Mutating a nanobody against formylmethanofuran dehydrogenase

The target was formylmethanofuran dehydrogenase from Candidatus Methanollivieraceae, possibly a single domain of it.

Target sequence: MTFDLTIVTYEDRDIFREEDIFSESYIERAAVIELDEEEMKRYGVSEGENILLHNDDGEVVVKVKRSEEEGGGIGYMPRSPWSSILLSEETKGGILGYKHIKVNAKKTNAPVTDLKVLFK

Starting nanobody (numbered sequentially along the chain): QVQLVESGGGLVQAGGSLRLSCAASGRTSGIKAIGWFRQAPGKERDIVAAIFLPDGIIYYADSVKGRFTISRDNAKNTVYLQMNSLKPEDTAVYYCNAGINPHLEAGVINSWGQGTQVTVSS

Structure prediction before any mutation:
């Protein structure tokens, strides 16, 4: 099942300041998308499952976490290398670049995207 | 086809500074990150620093934190590595490489360049 989301990114002090972006601890905290319970039920996804996010600028697999924020068709992601993959190079330079990232999403059995694969 | 060319290496005394450049030419759309790597003789190539585009998320290896700074000049399609307080342990061939999403850029070749030698003498 494929569904549309608008991603709003936010800065999490611990995630933004973490310097070992390849550690399992960092990946577990940063490679996530937060959906409220209503969205999860609507799309048949559960906390802990992986979803593929895709748009014209990139694609990335992240893990679903429950959000305390309500928002139809909205997903929240911390600013991280994973959310950055979905941004175009033409949106660089700040707040406007994260405003609303439109994606298609679907549940997947693929693992969370390994950042080292980008360099190979 | 993107071409990455490293430059700026050289011989410097301990405590000195160098600035490395990674100049990109050719097709640069689709690059999601630029990483600096280094390889000393007999050792594996290790990541030193990376910048994730477009929003500028930066990574540094523990061994260089506080001494090295990665930066980008968008007008020149160039990424820099400013290396301060250099130590003999920093001696290596330094490489830059582009991080590319393979699902969207199947025709883009991401290959390692010749690198630039950095030698730090005591």
């Amino acid at each position: 099942m494929t569904f549309d989301l608008t991603i709003v990114t936010y800065e999490d002090r611990d995630i933004f300041r973490e310097e070992d972006i390849f550690s399992e601890s960092y990946i577990e905290r940063a490679a996530v998308i937060e959906l409220d319970e209503e969205e999860m039920k609507r799309y048949g996804v559960s906390e802990g499952e992986n979803i593929l996010l895709h748009n014209d600028d990139g694609e990335v697999v992240v893990k679903v976490k429950r959000s305390e924020e309500e928002g139809g068709g909205i997903g929240y992601m911390p600013r991280s290398p994973w959310s950055s993959i979905l941004l175009s190079e033409e949106t660089k330079g700040g707040i406007l670049g994260y405003k609303h990232i439109k994606v298609n999403a679907k549940k997947t059995n693929a693992p969370v995207t390994d950042l080292k694969v980008l360099f190979k | 086809q993107v071409q990455l060319v490293e430059s700026g290496g050289g011989l410097v005394q301990a405590g000195g500074s160098l600035r490395l450049s990674c100049a990109a030419s050719g097709r640069t759309s689709g690059i999601k990150a630029i990483g600096w790597f280094r390889q000393a003789p007999g050792k594996e190539r290790d990541i030193v620093a990376a910048i994730f585009l477009p929003d500028g998320i930066i990574y540094y290896a523990d061994s260089v934190k506080g001494r090295f700074t990665i930066s980008r000049d968008n007008a020149k399609n160039t990424v820099y590595l400013q290396m301060n307080s250099l130590k003999p342990e920093d001696t290596a061939v330094y490489y830059c490489n582009a991080g590319i999403n393979p699902h969207l850029e199947a025709g883009v070749i991401n290959s390692w360049g010749q690198g630039t030698q950095v030698t730090v003498s005591s």

All structures and outcomes here were predicted by computer, and none was measured.

1. The starting nanobody was the reference for Phe52Ile/Ile57Thr/Gly99Leu. In CDR2, Phe52 lay against target Ile21, Pro81 and Leu115, and Ile57 against target Ser80 and Pro81; Gly99 in CDR3 only grazed the target. The mutant was computed to be unfavorable. Leu99 reached target Leu118, but Ile52 lost Leu115 and Thr57 lost Ser80. The smaller CDR2 side chains probably covered the nonpolar surface around Pro81 less well.

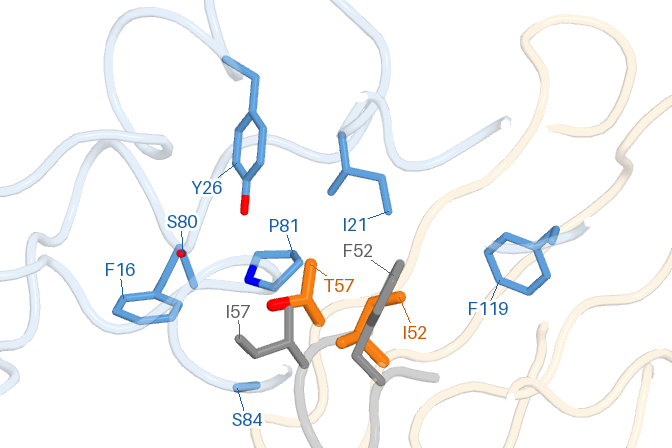
Phe52Ile and Ile57Thr near target Ile21, Ser80 and Pro81, with old side chains gray, new ones orange and target residues blue. These views use one predicted model apiece and draw its polar contacts as dashes; the text follows the consensus of the predictions, so the two can differ.

2. Ile31Thr/Ala98Gly altered two marginal residues: Ile31 in CDR1 brushed target Glu89, and Ala98 in CDR3 brushed target Leu118 and Phe119. The pair was computed to be neutral and was not kept. The replacements stayed just as peripheral. A salt bridge from binder Lys65 to target Glu19 disappeared, suggesting that it contributed little.

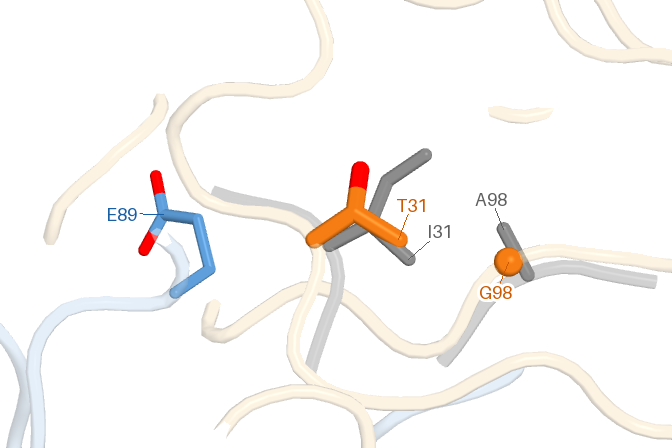
Ala98Gly and Ile31Thr, shown with target Glu89.

3. In Ala50Trp/Pro54Asp/Pro102Val, the CDR2 residue Ala50 had scarcely reached target Phe119, Pro54 had rested on target Leu87 and Glu89, and Pro102 in CDR3 had no stable partner. Together the mutations were computed to be unfavorable. The binder shifted, with Trp50 meeting target Ile21, Phe22, Leu115, Leu118 and Phe119, and Val102 meeting Glu59 and Leu118. Asp54 paired with target Arg79, while binder Asp55 lost that salt bridge. The bulky indole may have displaced CDR2, offsetting the added contacts.

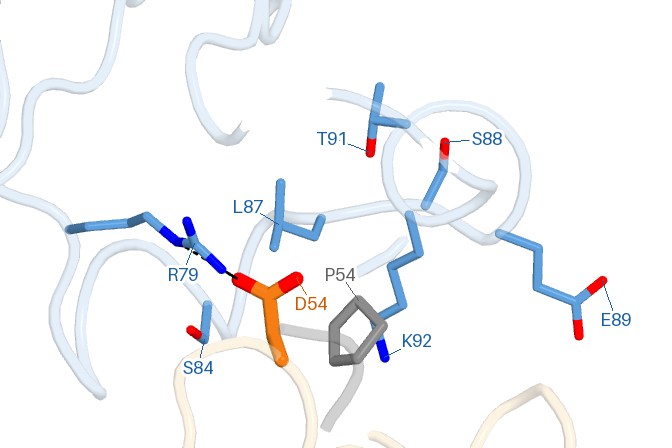
Pro54Asp among target Arg79, Leu87 and Glu89.

4. Gly35Thr/Phe52Val/Tyr59His changed a CDR1 glycine at the edge of target Phe119, along with Phe52 and a CDR2 tyrosine that covered target Asp20, Ile21 and Phe22. The computed effect was unfavorable. Thr35 and Val52 both touched Phe119, but Val52 gave up Ile21 and Leu115, and His59 gave up Asp20. The backbone hydrogen bond between binder Ile100 and target Leu118 also broke. Shrinking both aromatic residues plausibly cost more than the new contacts returned.

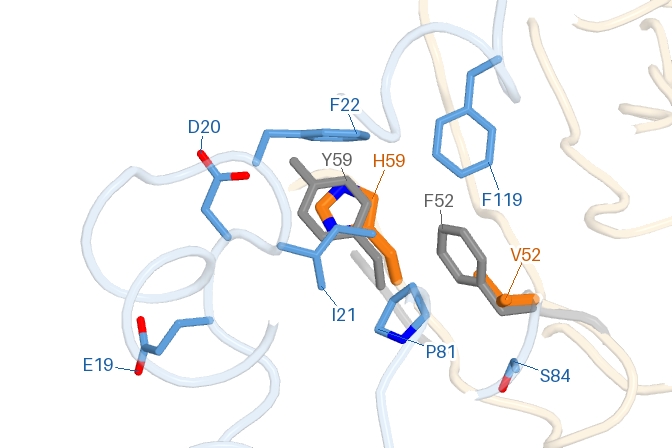
Tyr59His and Phe52Val beside target Asp20, Ile21, Phe22 and Pro81.

5. Ala33Glu/Ile100Leu replaced a CDR1 alanine lying against target Phe119 and the CDR3 isoleucine whose backbone bonded to target Leu118. This mutant was computed to be strongly unfavorable, and no reliable binding mode emerged. Forcing a carboxylate against a phenyl ring seemed the likelier cause, since burying an unpaired charge is costly, but neither mutation was tested alone.

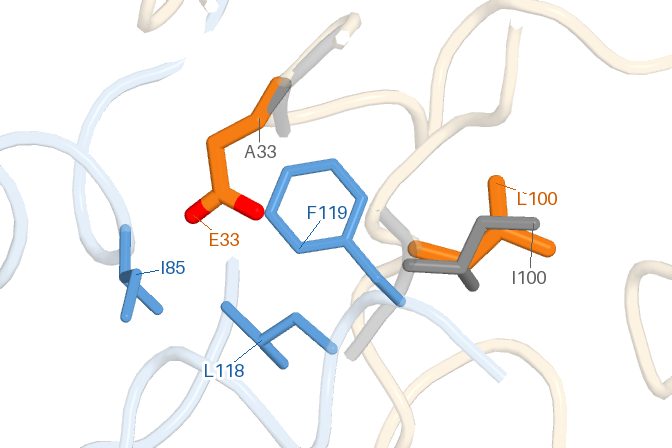
Ala33Glu and Ile100Leu near target Ile85, Leu118 and Phe119.

6. Ala50Asn/Asn101Arg involved two light contacts, Ala50 with target Phe119 and the CDR3 residue Asn101 with target Gly58, Glu59, Ile85 and Leu118. It was computed to be highly unfavorable. The complex could not be modelled with confidence, so contacts offered no explanation. A polar amide may have suited Phe119 poorly, or arginine may have lacked room despite the nearby glutamate.

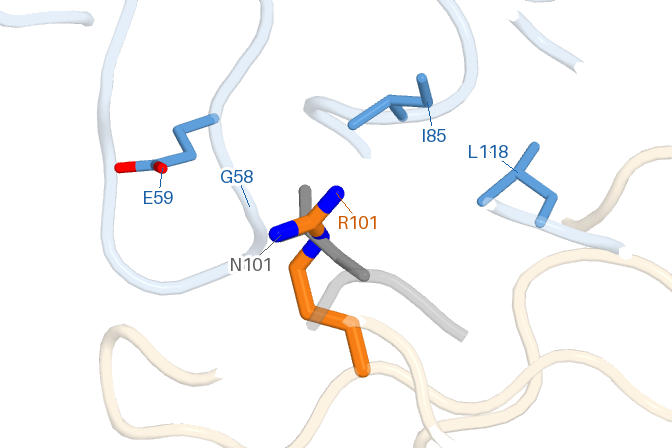
Asn101Arg with target Gly58, Glu59, Ile85 and Leu118.

7. Asn101Phe/Pro102Asn/Leu104Pro remodelled CDR3, where Asn101 made only glancing contacts, Pro102 made no lasting ones, and Leu104 leaned on target Asp57. The net effect was computed to be neutral, leaving the reference unchanged. Phe101 spread across target Asp57, Gly58 and Glu59, while Asn102 remained free and Pro104 withdrew from Asp57. Hydrogen bonds from binder Ile100 and His103 to the target were lost, so gains and losses may have cancelled.

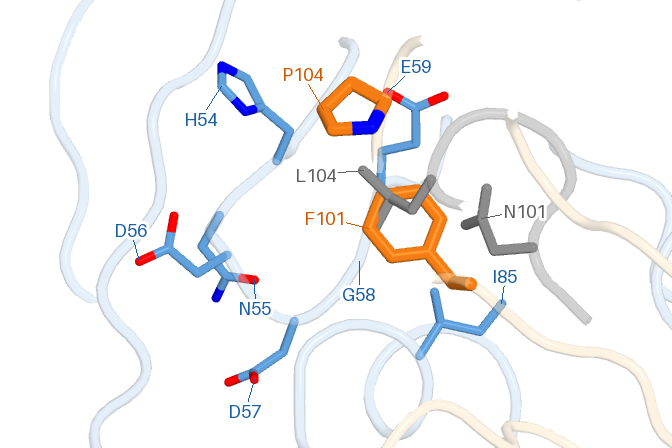
Asn101Phe and Leu104Pro along target residues His54 to Glu59.

8. Ile31Lys/Phe52Tyr/Asp55Asn altered the peripheral Ile31, the ring over target Ile21 and Pro81, and a CDR2 aspartate. That residue, Asp55, formed a salt bridge with target Arg79, hydrogen-bonded to Ser84 and touched Leu87. The combination was computed to be strongly unfavorable, with no dependable placement of the binder. Removing the charge opposite Arg79 or adding a hydroxyl in nonpolar surroundings could each have been responsible.

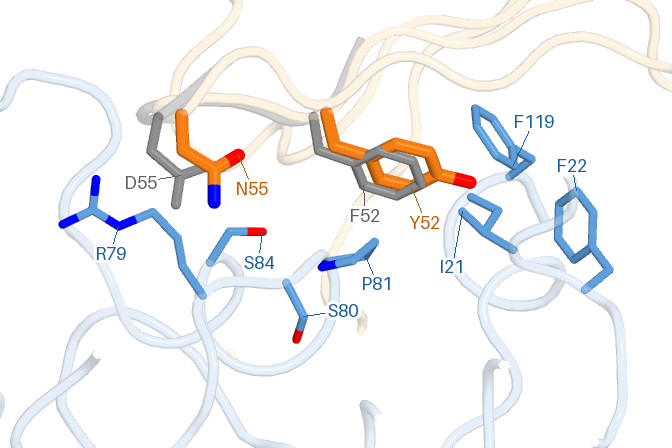
Phe52Tyr and Asp55Asn near target Ile21, Arg79, Pro81 and Ser84.

9. Pro54Lys/Val108Phe exchanged the proline on target Leu87 and Glu89 and a CDR3 valine with no regular partner. The pair was computed to be favorable and became the reference. Lys54 retained both contacts, added target Ser88 and formed a salt bridge with Glu89, whereas Phe108 made no consistent contact. Binder Ile57 also reached target Arg79, and Asn101 settled against Glu59. A positive charge beside an acidic loop offered a plausible explanation, although the mutations were not separated.

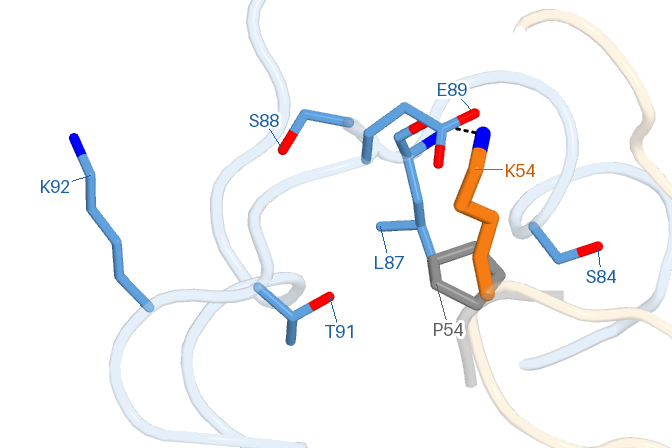
Pro54Lys beside target Leu87, Ser88 and Glu89.

10. Asp55Gln/Tyr59Trp/Asn97Met was built on this new reference. Asp55 paired with target Arg79, Tyr59 covered target Asp20 through Phe22, and Asn97 in CDR3 skimmed target Phe119 and Lys120. The mutations were computed to be unfavorable. Gln55 hydrogen-bonded to target Arg79, Ser80 and Ser83, Trp59 added a bond to the target Glu19 backbone, and Met97 met Phe119. These gains apparently did not make up for losing the Arg79 salt bridge and the backbone bond of binder Ile100.

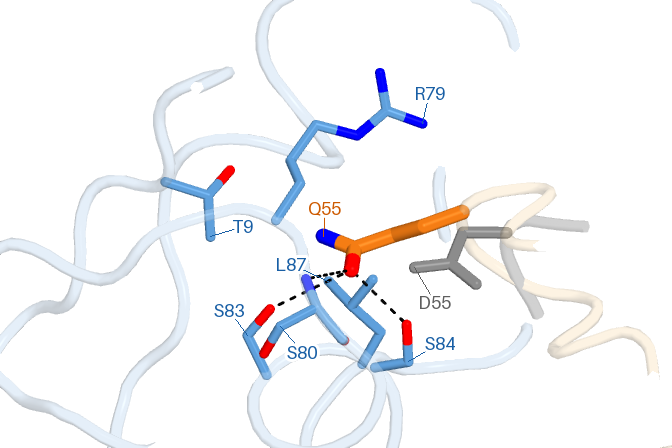
Asp55Gln among target Arg79, Ser80, Ser83 and Ser84.

11. Phe52Trp/Ile57Trp/Tyr59Trp enlarged the CDR2 residues that together covered target Asp20 to Phe22 and Arg79 to Pro81. The triple mutant was computed to be unfavorable. Trp52 traded target Ile21 for Leu115, Trp57 reached Phe16 and Ile21 but left Arg79 and Ser80, and Trp59 left Asp20. Binder Asp55 lost its salt bridge, suggesting that the neighboring indoles crowded the loop out of position.

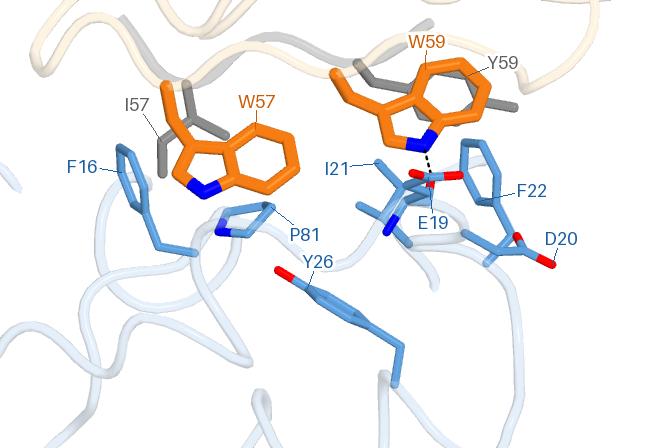
Ile57Trp and Tyr59Trp near target Phe16, Ile21, Phe22 and Pro81.

12. Ile57Leu/Tyr59Asp/Asn97Thr changed the isoleucine on target Arg79 to Pro81, the tyrosine on target Asp20 to Phe22, and the asparagine near target Phe119. Its effect was computed to be unfavorable. Thr97 touched Phe119, but Leu57 lost Arg79, Asp59 kept only Ile21, and binder Phe52 slipped off Ile21. A short carboxylate was probably a poor substitute for a ring on a nonpolar patch bordered by acidic residues.

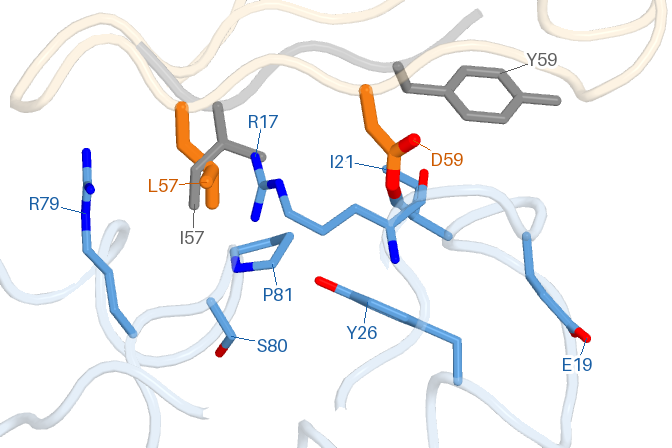
Ile57Leu and Tyr59Asp with target Glu19, Ile21, Arg79 and Pro81.

13. Asn101Phe/Gly107Glu lay within CDR3. In the reference, Asn101 touched target Glu59 and hydrogen-bonded to its backbone, while Gly107 had no persistent contact. The mutant was computed to be strongly unfavorable. Phe101 moved onto target Asp57 and Gly58, leaving Glu59, and Glu107 found no partner. These changes hardly explained so large a penalty. Because Phe101 had been tolerated in mutant 7, the loss of a flexible glycine or the added negative charge was suspect.

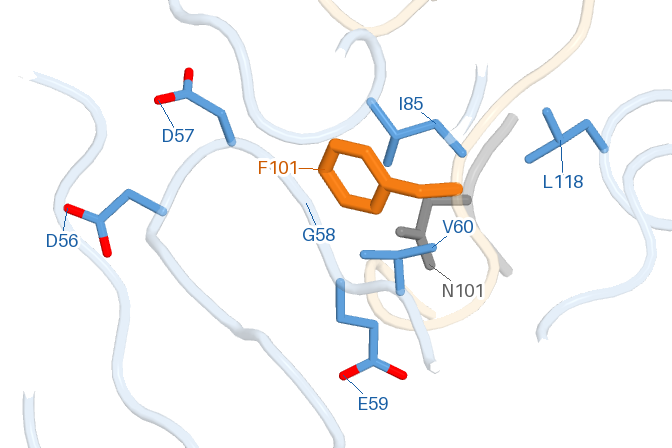
Asn101Phe beside target Asp57, Gly58 and Glu59.

14. Gly35Ser/Asp55Lys/Gly99Lys replaced Gly35, close to target Phe119, Gly99, close to target Leu118 and Phe119, and the aspartate paired with target Arg79. The set was computed to be highly unfavorable and yielded no trustworthy complex. Lys55 would have faced a like charge, and Lys99 would have brought a charge to a hydrophobic surface; either might have disrupted the interface.

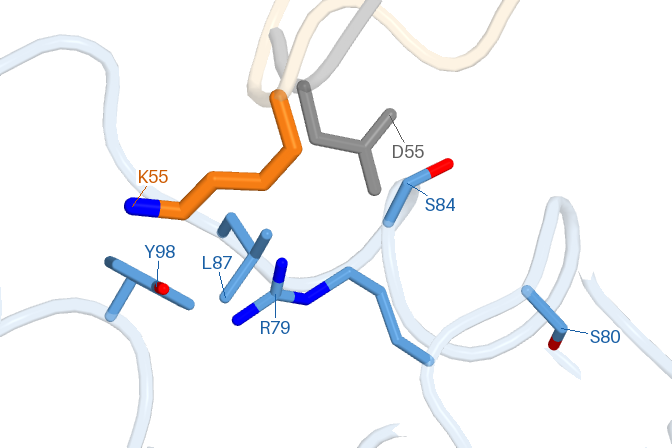
Asp55Lys near target Arg79, Ser84 and Leu87.

15. Gly99Leu/Asn101Phe/His103Ser altered the CDR3 glycine near target Leu118 and Phe119 and two residues hydrogen-bonded to target Glu59. It was computed to be favorable and became the reference. Leu99 nestled against Leu118 and Phe119, and Phe101 lay along target Asp56 to Glu59, while Ser103 made no lasting contact. Binder Lys76 gained a salt bridge with target Glu90. Broader packing probably outweighed the lost hydrogen bonds, including that of binder Ile100. Leu99 and Phe101 had each appeared in unfavorable mutants, so their value seemed to depend on the accompanying changes.

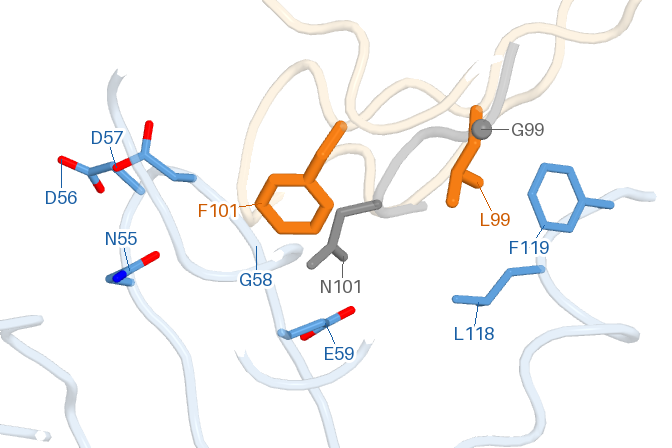
Asn101Phe and Gly99Leu near target Asp56 to Glu59, Leu118 and Phe119, with the old binder superposed on the new pose.

Mutant 15 was the best design overall, carrying Pro54Lys/Gly99Leu/Asn101Phe/His103Ser/Val108Phe. It was computed to be far more favorable than the starting nanobody, and its interface was predicted with confidence.

Final sequence: QVQLVESGGGLVQAGGSLRLSCAASGRTSGIKAIGWFRQAPGKERDIVAAIFLKDGIIYYADSVKGRFTISRDNAKNTVYLQMNSLKPEDTAVYYCNALIFPSLEAGFINSWGQGTQVTVSS

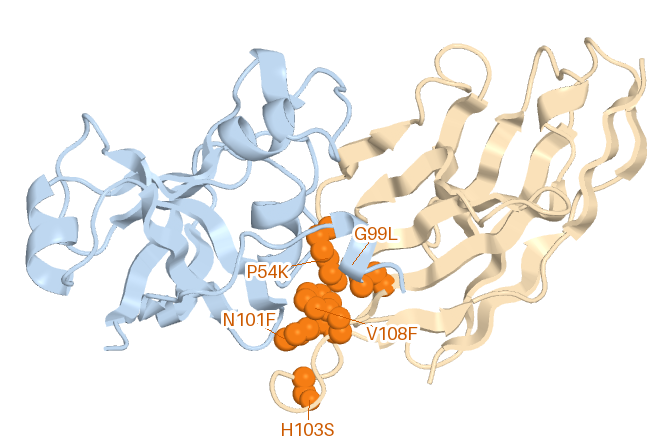
The final complex, with the target pale blue, the binder pale orange and side chains differing from the start as orange spheres.

The predictions favored preserving a CDR2 core: Phe52, Ile57 and Tyr59 over the target surface formed by Ile21, Phe22 and Pro81, and a negative Asp55 opposite target Arg79. Every mutant that altered these positions was unfavorable, though each carried several mutations. Binder Lys32 also kept its hydrogen bonds to the target backbone at Asp57, Ile85 and Leu87.

Around target Leu118 and Phe119, the predictions favored nonpolar side chains, with a small Ala33, Leu99, the framework Phe37, and Phe108, which in the final model reached target Glu59, Ile85 and Leu118. An aromatic residue at binder position 101 suited the target stretch from Asp56 to Glu59. Basic residues suited the acidic edge, where framework Arg72 and Lys76 paired with target Glu90. Lys54 also fitted there, although it ended up touching target Leu87 and bonding to Thr91 through its backbone, without its earlier salt bridge.

With the caveat that no mutation was tested alone, the predictions argued against charges facing target Phe119, loss of the charge at binder position 55, shrinking or overfilling the CDR2 core, and glutamate in place of binder Gly107.